# Designing an antibody Fv against a bacterial AsnC/Lrp protein

The target is a bacterial transcription regulator AsnC/Lrp ligand binding domain-containing protein.

Target sequence: MAVTAWVLVQTEIGHARAVADAIAAADYDRVRVLCADTVTGPHDIIARFEGDDLDAISSAVENVVSNVGGVQNTVTCLSMWVG

Starting heavy and light chains, each numbered sequentially: VH: QVQLVQSGAEVKKPGASVKVSCKASGYTFTEYKMSWVRQAPGQGLEWMGVITPRGSTVYAQKLQGRVTMTTDTSTSTAYMELRSLRSDDTAVYYCARQEKGALDVWGQGTTVTVSS VL: DIQMTQSPSSLSASVGDRVTITCRASEDIGKRLSWYQQKPGKAPKLLIYAASTLQTGVPSRFSGSGSGTDFTLTISSLQPEDFATYYCQQGGYIFTFGQGTKLEIK

Here is the predicted structure of the unmutated complex.
């Protein structure tokens, strides 16, 4: 059963679009990005991920998303009602 | 069968633009990213950038500001436009489907020649 | 940007030889490394992805190994159709190719 998560990202000022594009385009092991949108509010980006399991989501955030230039921090919110 | 078919060869003068098309068939176009790669005569492969199904793009830093990648999902076609052409942009340009961090299906290539 | 350095730049070998080509990344890329074969006048062909996973339809004499920064492509018994140029490629949010290794018949 696939796991869905939303990853909230704060970026360096002026980098939100570039970071969102990089998150959307990156290669992930056992994860795919459903979307990565720039948003208003306390975070600059909301990205939706679908992964094989929790370890896949955690690895994608720690090893790929967090290493994109311009990322300052991330918060991962697991979906509770995945169909 | 999965196939990428590119537009024909182009001859351009310095300062002009070129737009290469890449028509996909045999798979669901909106499920895969598309990379563009070029190869100057006698040289190695140079990644130019990628476009996602939703239209997000990442370009090689060397080409930032001169390249635009787009898609038309109604025709399953990807496009790469390179502006302000120079003689060192002479190359074969490939589209390639991106999967698992790799380029698993390649177009036949489009030769672009930039000469005075 | 992550730089990919291949060694050697070229080599000559005979049919039946065991051939090893190496690729070094300027920083740790985990297993996000692919290998391609390109024959003159043709598009590149994917051989191996994720450092060691053989692409469908690629002969088993091709194998890949490594993780982190050091990777190898091995051809266990060289065949006439294997004379080509080989490229490694790292795959994160940007892609980078090595400069290529030309494999010629001796």

Every structure and binding outcome here comes from a computed prediction, not a measurement.

## 1. Heavy T57→P

Heavy T57, in CDR-H2, only grazes target D21. Is proline here a neutral change for binding?

No, it is predicted to be detrimental, and the starting design remains the running best. The mutant cannot be placed reliably on the target. So light a contact explains little, but proline may distort the loop's backbone.

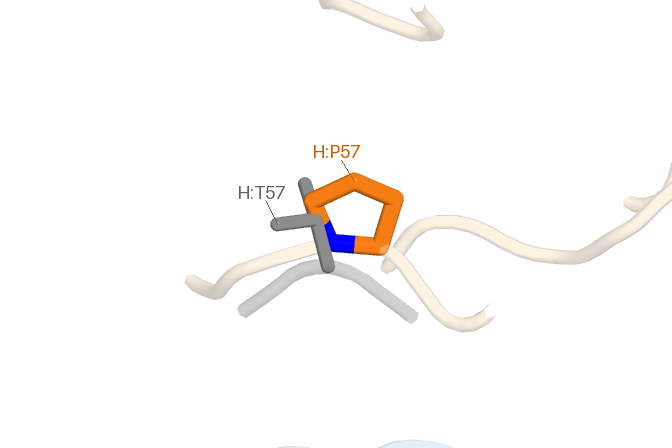
Heavy T57→P, old side chain gray and new orange, with no target residue (blue in other close-ups) near enough to draw. The close-ups each come from a single predicted structure, whose polar contacts are dashed; some don't hold up in repeat predictions, and the text doesn't count them.

## 2. Light Y93→R

Light Y93, in CDR-L3, rests against target A22, A26 and V68. Does arginine make the binder less effective?

Yes, predicted binding weakens, and tyrosine stays. No dependable pose emerges, but a flexible, charged side chain is probably a poor substitute for a ring on this nonpolar patch.

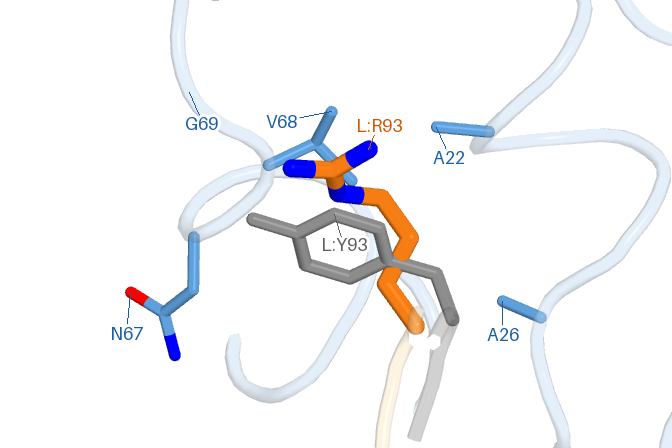
Light Y93→R, laid onto the earlier pose, with target A22, A26, N67, V68 and G69.

## 3. Heavy T52→V + heavy G101→D

Heavy T52 in CDR-H2 lies against target A24 and A25, while the backbone of heavy G101 in CDR-H3 hydrogen-bonds to target D27. Is this mutant better, worse or tied?

Far worse in the prediction, so it is dropped. Its placement is uncertain. The new aspartate may repel target D27, and valine lacks threonine's hydroxyl, but the two effects cannot be separated.

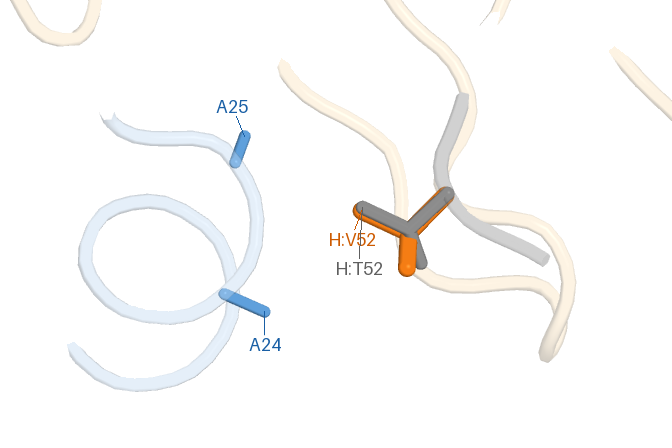
Heavy T52→V, overlaid on the earlier pose, beside target A24 and A25.

## 4. Heavy K33→I + heavy K100→R

Heavy K33 in CDR-H1 hydrogen-bonds to the backbone of target A24, A25 and A26 and leans on A25. Heavy K100 in CDR-H3 brushes target D27. Is the effect on affinity positive, negative or null?

Strongly negative, as computed, and both lysines stay. There is no trustworthy pose. Isoleucine cannot donate lysine's hydrogen bonds, which makes it the likelier culprit, though it is not tested alone.

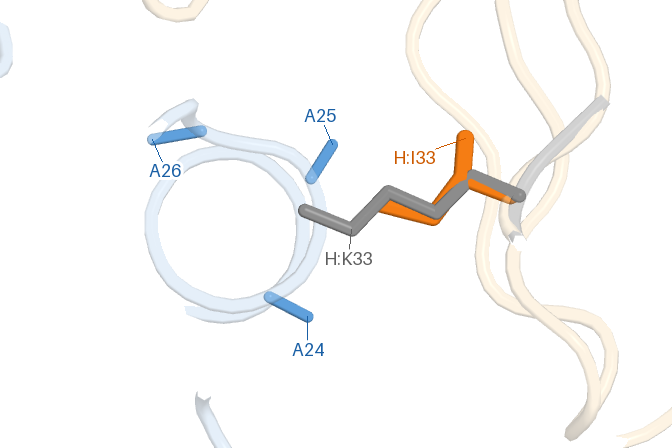
Heavy K33→I, placed on the earlier pose, with target A24, A25 and A26.

## 5. Light G30→N

Light G30, in CDR-L1, has no lasting contact with the target. Is asparagine a neutral substitution?

No, it is predicted to be beneficial, and this mutant becomes the running best. Asparagine makes no steady contact either, so the contacts do not explain the gain. It might steady the loop, being less flexible than glycine.

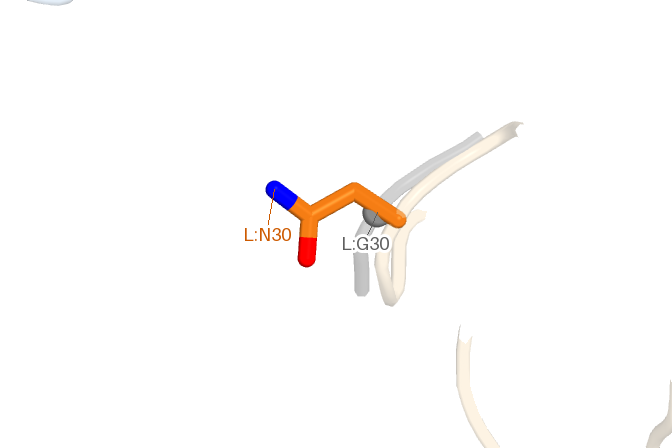
Light G30→N, with no target residue close enough to be shown.

## 6. Heavy K33→E + heavy T52→W + light G92→R

Heavy K33 now forms a salt bridge with target D27 and hydrogen-bonds to the backbone of target A25 and A26. Heavy T52 sits on target A24 and A25, and light G92 in CDR-L3 skims target D27. Do these substitutions weaken binding?

Yes, greatly by prediction, and none is kept. The pose is unresolved. Glutamate would put like charges together, and tryptophan may be too bulky, but no single cause is isolated.

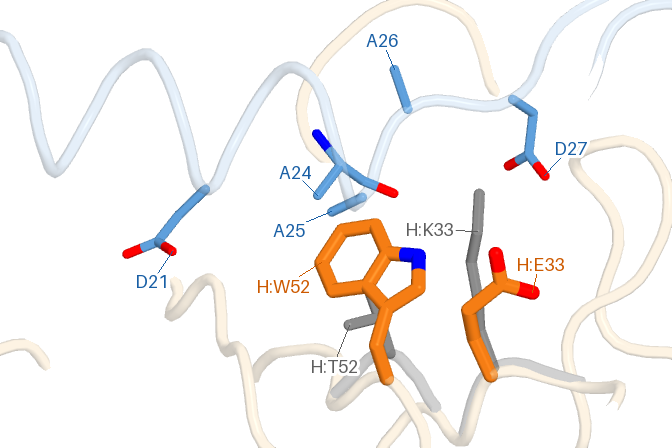
Heavy K33→E + heavy T52→W, laid onto the earlier pose, with target D21 and A24 to D27.

## 7. Heavy Q98→R + light G92→F

Heavy Q98 in CDR-H3 hydrogen-bonds to target D27, which light G92 just reaches. Does this pair come out better, worse or level?

Far better in predicted binding, making it the running best. Heavy R98 forms a salt bridge with target D27 and hydrogen-bonds to the backbone of target A25. Light F92 settles against target A26, V64, N67 and V68. Light R32 also gains a hydrogen bond to the backbone of target N63, and light Y93 meets target A25. Both pairing the charge and covering a largely nonpolar surface plausibly help.

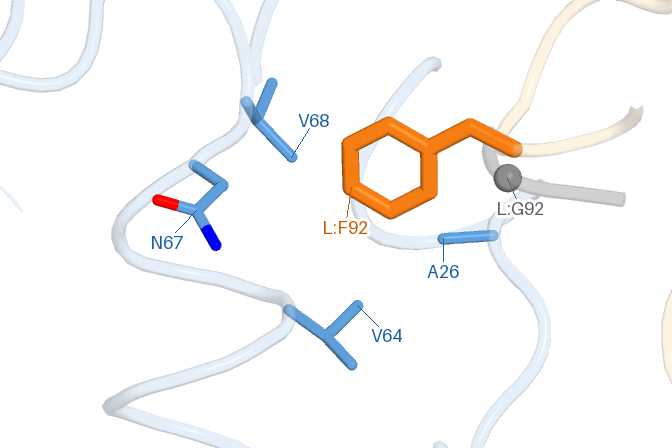
Light G92→F with target A26, V64, N67 and V68.

## 8. Heavy K100→N + heavy A102→G + light I29→V

Heavy K100 grazes target D27, while heavy A102 in CDR-H3 and light I29 in CDR-L1 make no steady target contact. Is the effect positive, negative or null?

Positive for predicted affinity, and all three enter the running best. None of the new residues holds onto the target. However, light F92 gains contact with target Y28 and a backbone-to-backbone hydrogen bond with target D27, while light R32 moves its hydrogen bond from target N63 to N67. The benefit may be indirect, through how the loops sit.

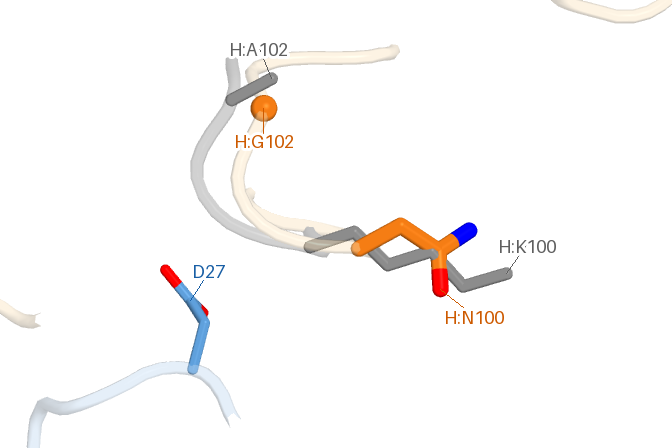
Heavy K100→N + heavy A102→G with target D27.

## 9. Heavy T57→S + heavy V58→T + light F92→I

In CDR-H2, heavy T57 brushes target D21 and heavy V58 presses against it. Light F92 covers target A26, Y28, N63, V64, N67 and V68. Is this combination neutral?

No, it is predicted to be highly detrimental and is discarded. No reliable complex results. Isoleucine may cover less than the ring does, and threonine makes heavy position 58 more polar; either could matter.

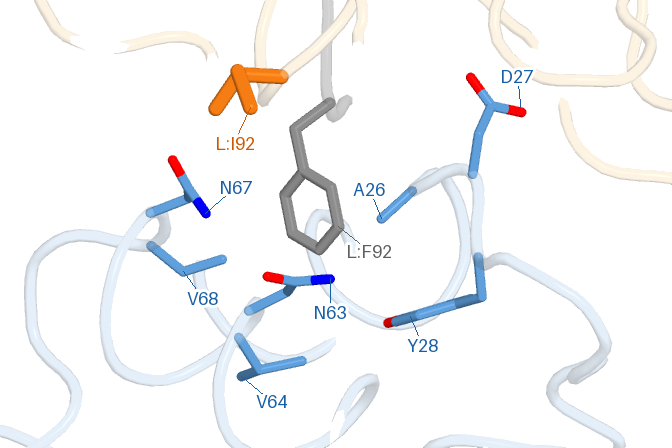
Light F92→I, overlaid on the earlier pose, with target A26 to Y28, N63, V64, N67 and V68.

## 10. Heavy V50→F + heavy G101→E + light F92→I

Heavy V50 in CDR-H2 skims target A25, heavy G101 skims target D27, and light F92 spans the patch around target V64. Is this mutant less effective?

Yes, far less in the prediction, and the running best stands. Its pose is doubtful. It shares light I92 with mutant 9, but crowding by phenylalanine or an acid near target D27 could also contribute.

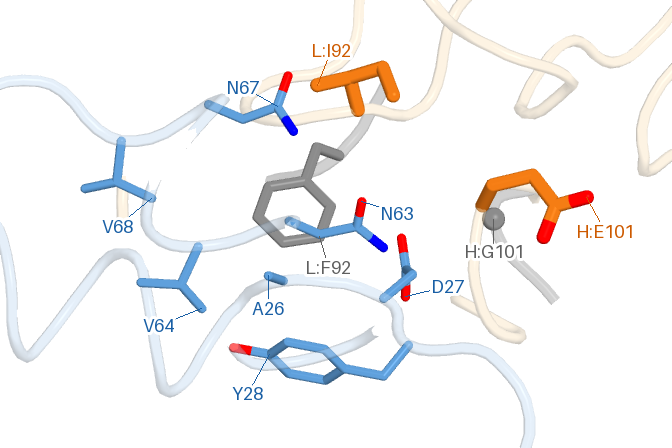
Light F92→I + heavy G101→E, placed on the earlier pose, with target residues including D27, Y28 and V64.

## 11. Heavy V58→A

Heavy V58 rests on target D21. Is alanine better, worse or a tie?

Far worse, as computed, so valine stays. The mutant has no convincing placement. Since this substitution stands alone, valine's branched bulk appears important, whether for touching the target helix or for supporting CDR-H2.

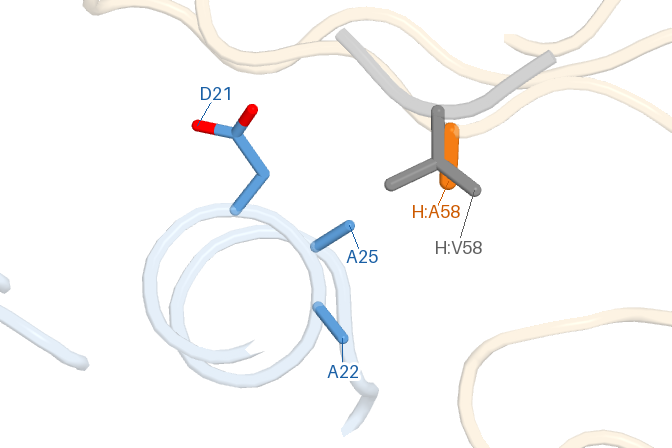
Heavy V58→A with target D21, A22 and A25.

## 12. Light F92→G

Light F92 bridges target loop residues A26 and Y28 and the helix carrying target V64 and N67. Is the effect of restoring glycine positive, negative or null?

Strongly negative for predicted affinity, and phenylalanine is retained. Glycine only grazes target A26 and D27. Heavy K33 loses its hydrogen bond to target A25, and light R32 its bond to target N67. The ring thus matters even with heavy R98 present, probably also by positioning other contacts.

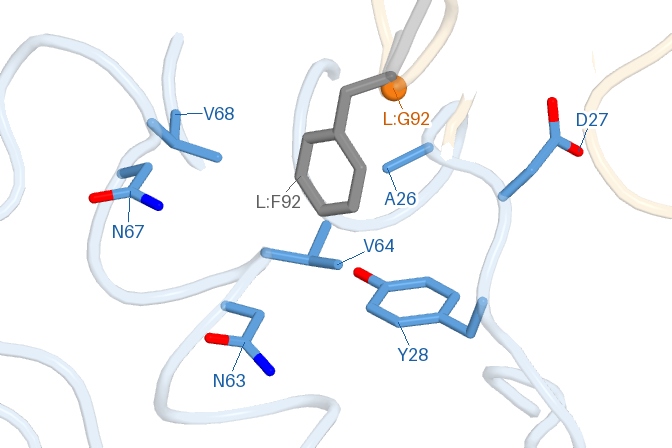
Light F92→G with target A26 to Y28, N63, V64, N67 and V68.

## 13. Light F92→H

Besides covering that patch, light F92 shares a backbone hydrogen bond with target D27. Is exchanging its ring for histidine's neutral?

No, modelled binding falls sharply, and the substitution is rejected. Histidine keeps the backbone bond and contact with target V64 and N67, but loses the remaining packing. Light R32 also lets go of target N67. A smaller, more polar ring seems insufficient here.

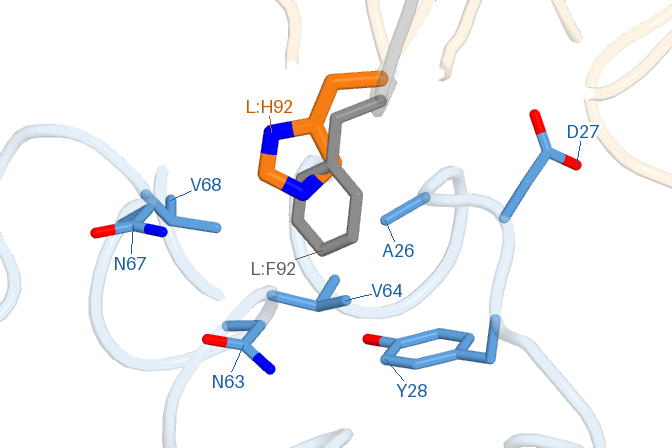
Light F92→H with target A26 to Y28, N63, V64, N67 and V68.

## 14. Heavy R98→K + light F92→P + light Y93→E

Heavy R98 bonds to target A25 and D27, light F92 covers the patch around target V64, and light Y93 lies on target A22, A25, A26 and V68. Do these substitutions impair the binder?

Yes, severely by prediction, and none is carried forward. Lysine keeps arginine's bonds, but proline and glutamate make only glancing contacts. Heavy K33 loses its bonds to target A25 and D27, and heavy V58 leaves target D21. Heavy E31, K33 and R54 gain contacts with target R32, V33 and C35, respectively. Losing both rings probably lets the binder shift.

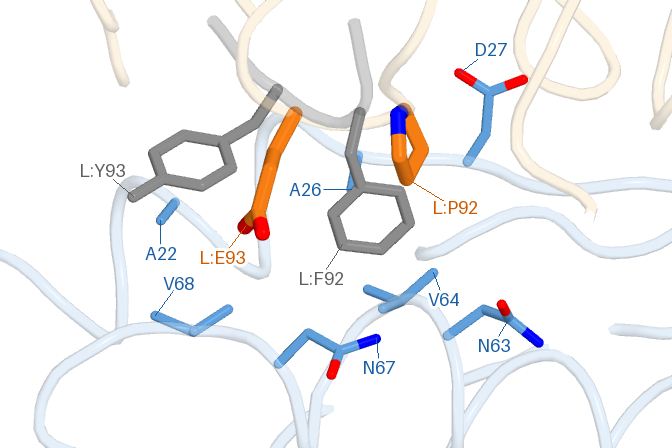
Light F92→P + light Y93→E with target residues including A22, A26, V64 and V68.

## 15. Heavy K33→Y + light F92→W

Heavy K33 pairs with target D27 and the neighboring backbone, while light F92 lies between target Y28 and V68. Is this mutant better, worse or tied?

Far worse in the calculation, leaving the running best unchanged. No pose is credible. Tyrosine cannot keep the salt bridge and tryptophan may not fit, though neither is tested separately.

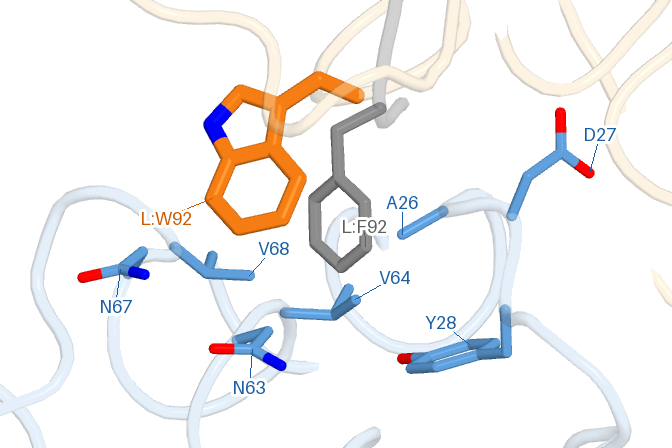
Light F92→W, laid onto the earlier pose, with target residues including A26, Y28, V64 and V68.

## 16. Heavy S56→D

Heavy S56, in CDR-H2, lightly touches target D21 and A24. Is aspartate's effect positive, negative or null?

Strongly negative for computed affinity, so serine stays. Aspartate rests on target A24 but brings its charge close to target D21. Heavy R54 gains a hydrogen bond to the backbone of target A36, while heavy K33 loses its bond to target A25. Repulsion between the acids is the likely cause.

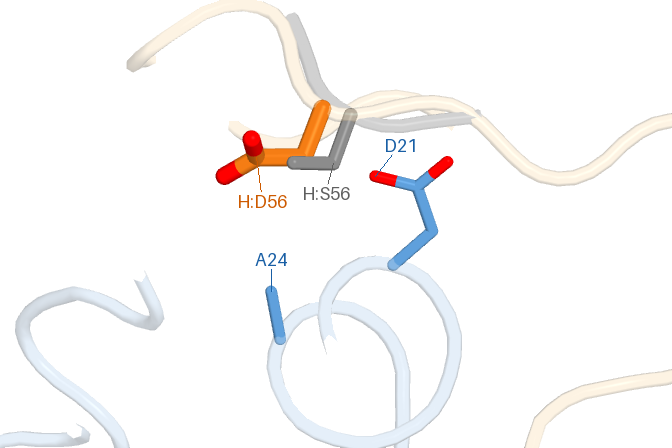
Heavy S56→D with target D21 and A24.

## 17. Heavy T52→I + light F92→P + light Y93→F

Heavy T52 meets target A24 and A25, and light F92 and Y93 cover the surface around target A26 and V68. Is replacing all three neutral?

No, a large loss is predicted, and the mutant is set aside. Its contacts cannot be read with confidence. Proline removes a ring that mutant 12 shows to matter, so the conservative change at light position 93 cannot be judged.

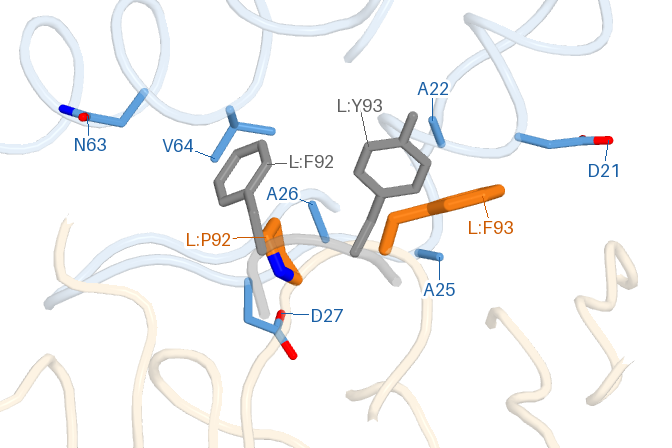
Light F92→P + light Y93→F with target residues including A22, A25, A26 and V64.

## 18. Heavy N100→K + heavy G102→A + light I94→P

Heavy N100, heavy G102 and CDR-L3's light I94 all lack steady target contacts. Does changing them make the binder less effective?

Yes, much less as modelled, and the running best holds. No reliable pose is found, and direct contacts offer no explanation. The heavy substitutions undo part of mutant 8, while proline may bend the loop carrying light F92 and Y93.

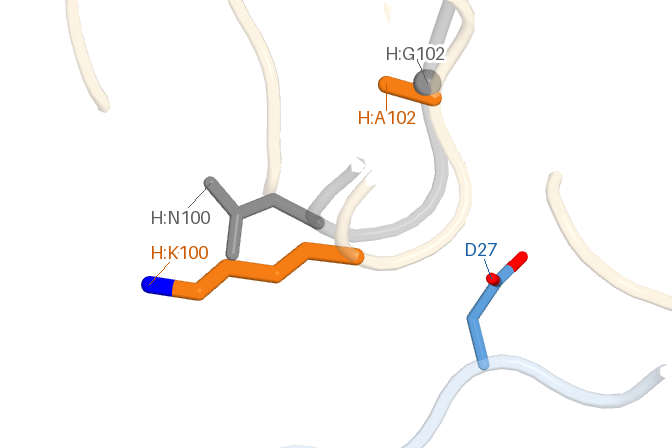
Heavy N100→K + heavy G102→A, overlaid on the earlier pose, with target D27.

## Which design comes out best?

Mutant 8 does, with far better predicted binding than the start and a confidently modelled interface. It carries heavy Q98→R + heavy K100→N + heavy A102→G + light I29→V + light G30→N + light G92→F.

Final sequence: VH: QVQLVQSGAEVKKPGASVKVSCKASGYTFTEYKMSWVRQAPGQGLEWMGVITPRGSTVYAQKLQGRVTMTTDTSTSTAYMELRSLRSDDTAVYYCARRENGGLDVWGQGTTVTVSS VL: DIQMTQSPSSLSASVGDRVTITCRASEDVNKRLSWYQQKPGKAPKLLIYAASTLQTGVPSRFSGSGSGTDFTLTISSLQPEDFATYYCQQGFYIFTFGQGTKLEIK

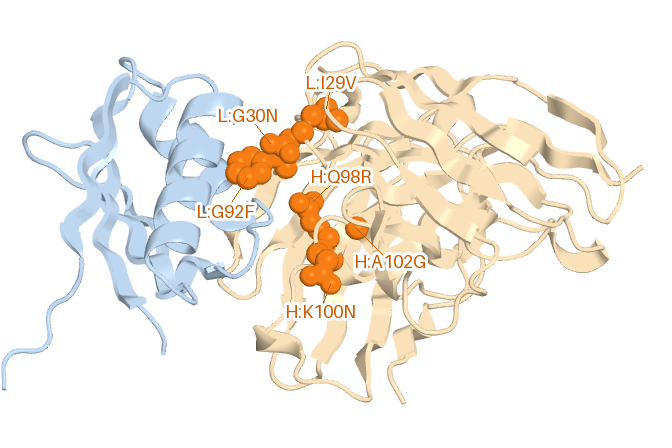
The final complex, target pale blue and binder pale orange, with side chains that differ from the start as orange spheres.

## What does this target want from a binder?

The predictions favor positive, hydrogen-bonding side chains at heavy K33 and R98, meeting target D27 and the backbone just before it. They favor aromatic rings at light F92 and Y93, over the largely nonpolar surface around target A22, A26, V64 and V68, with light R32 bonding to target N67 at its edge. Compact, branched heavy T52 and V58 fit along the target helix from D21 to A25. Loop residues without steady contacts can also improve predicted binding.

The predictions disfavor an acid near target D21, glycine or histidine at light 92, arginine at light 93, alanine at heavy 58 and proline at heavy 57. Replacing heavy K33 or T52, adding acids near target D27 and putting proline in CDR-L3 also look unfavorable, though that evidence comes only from combined substitutions.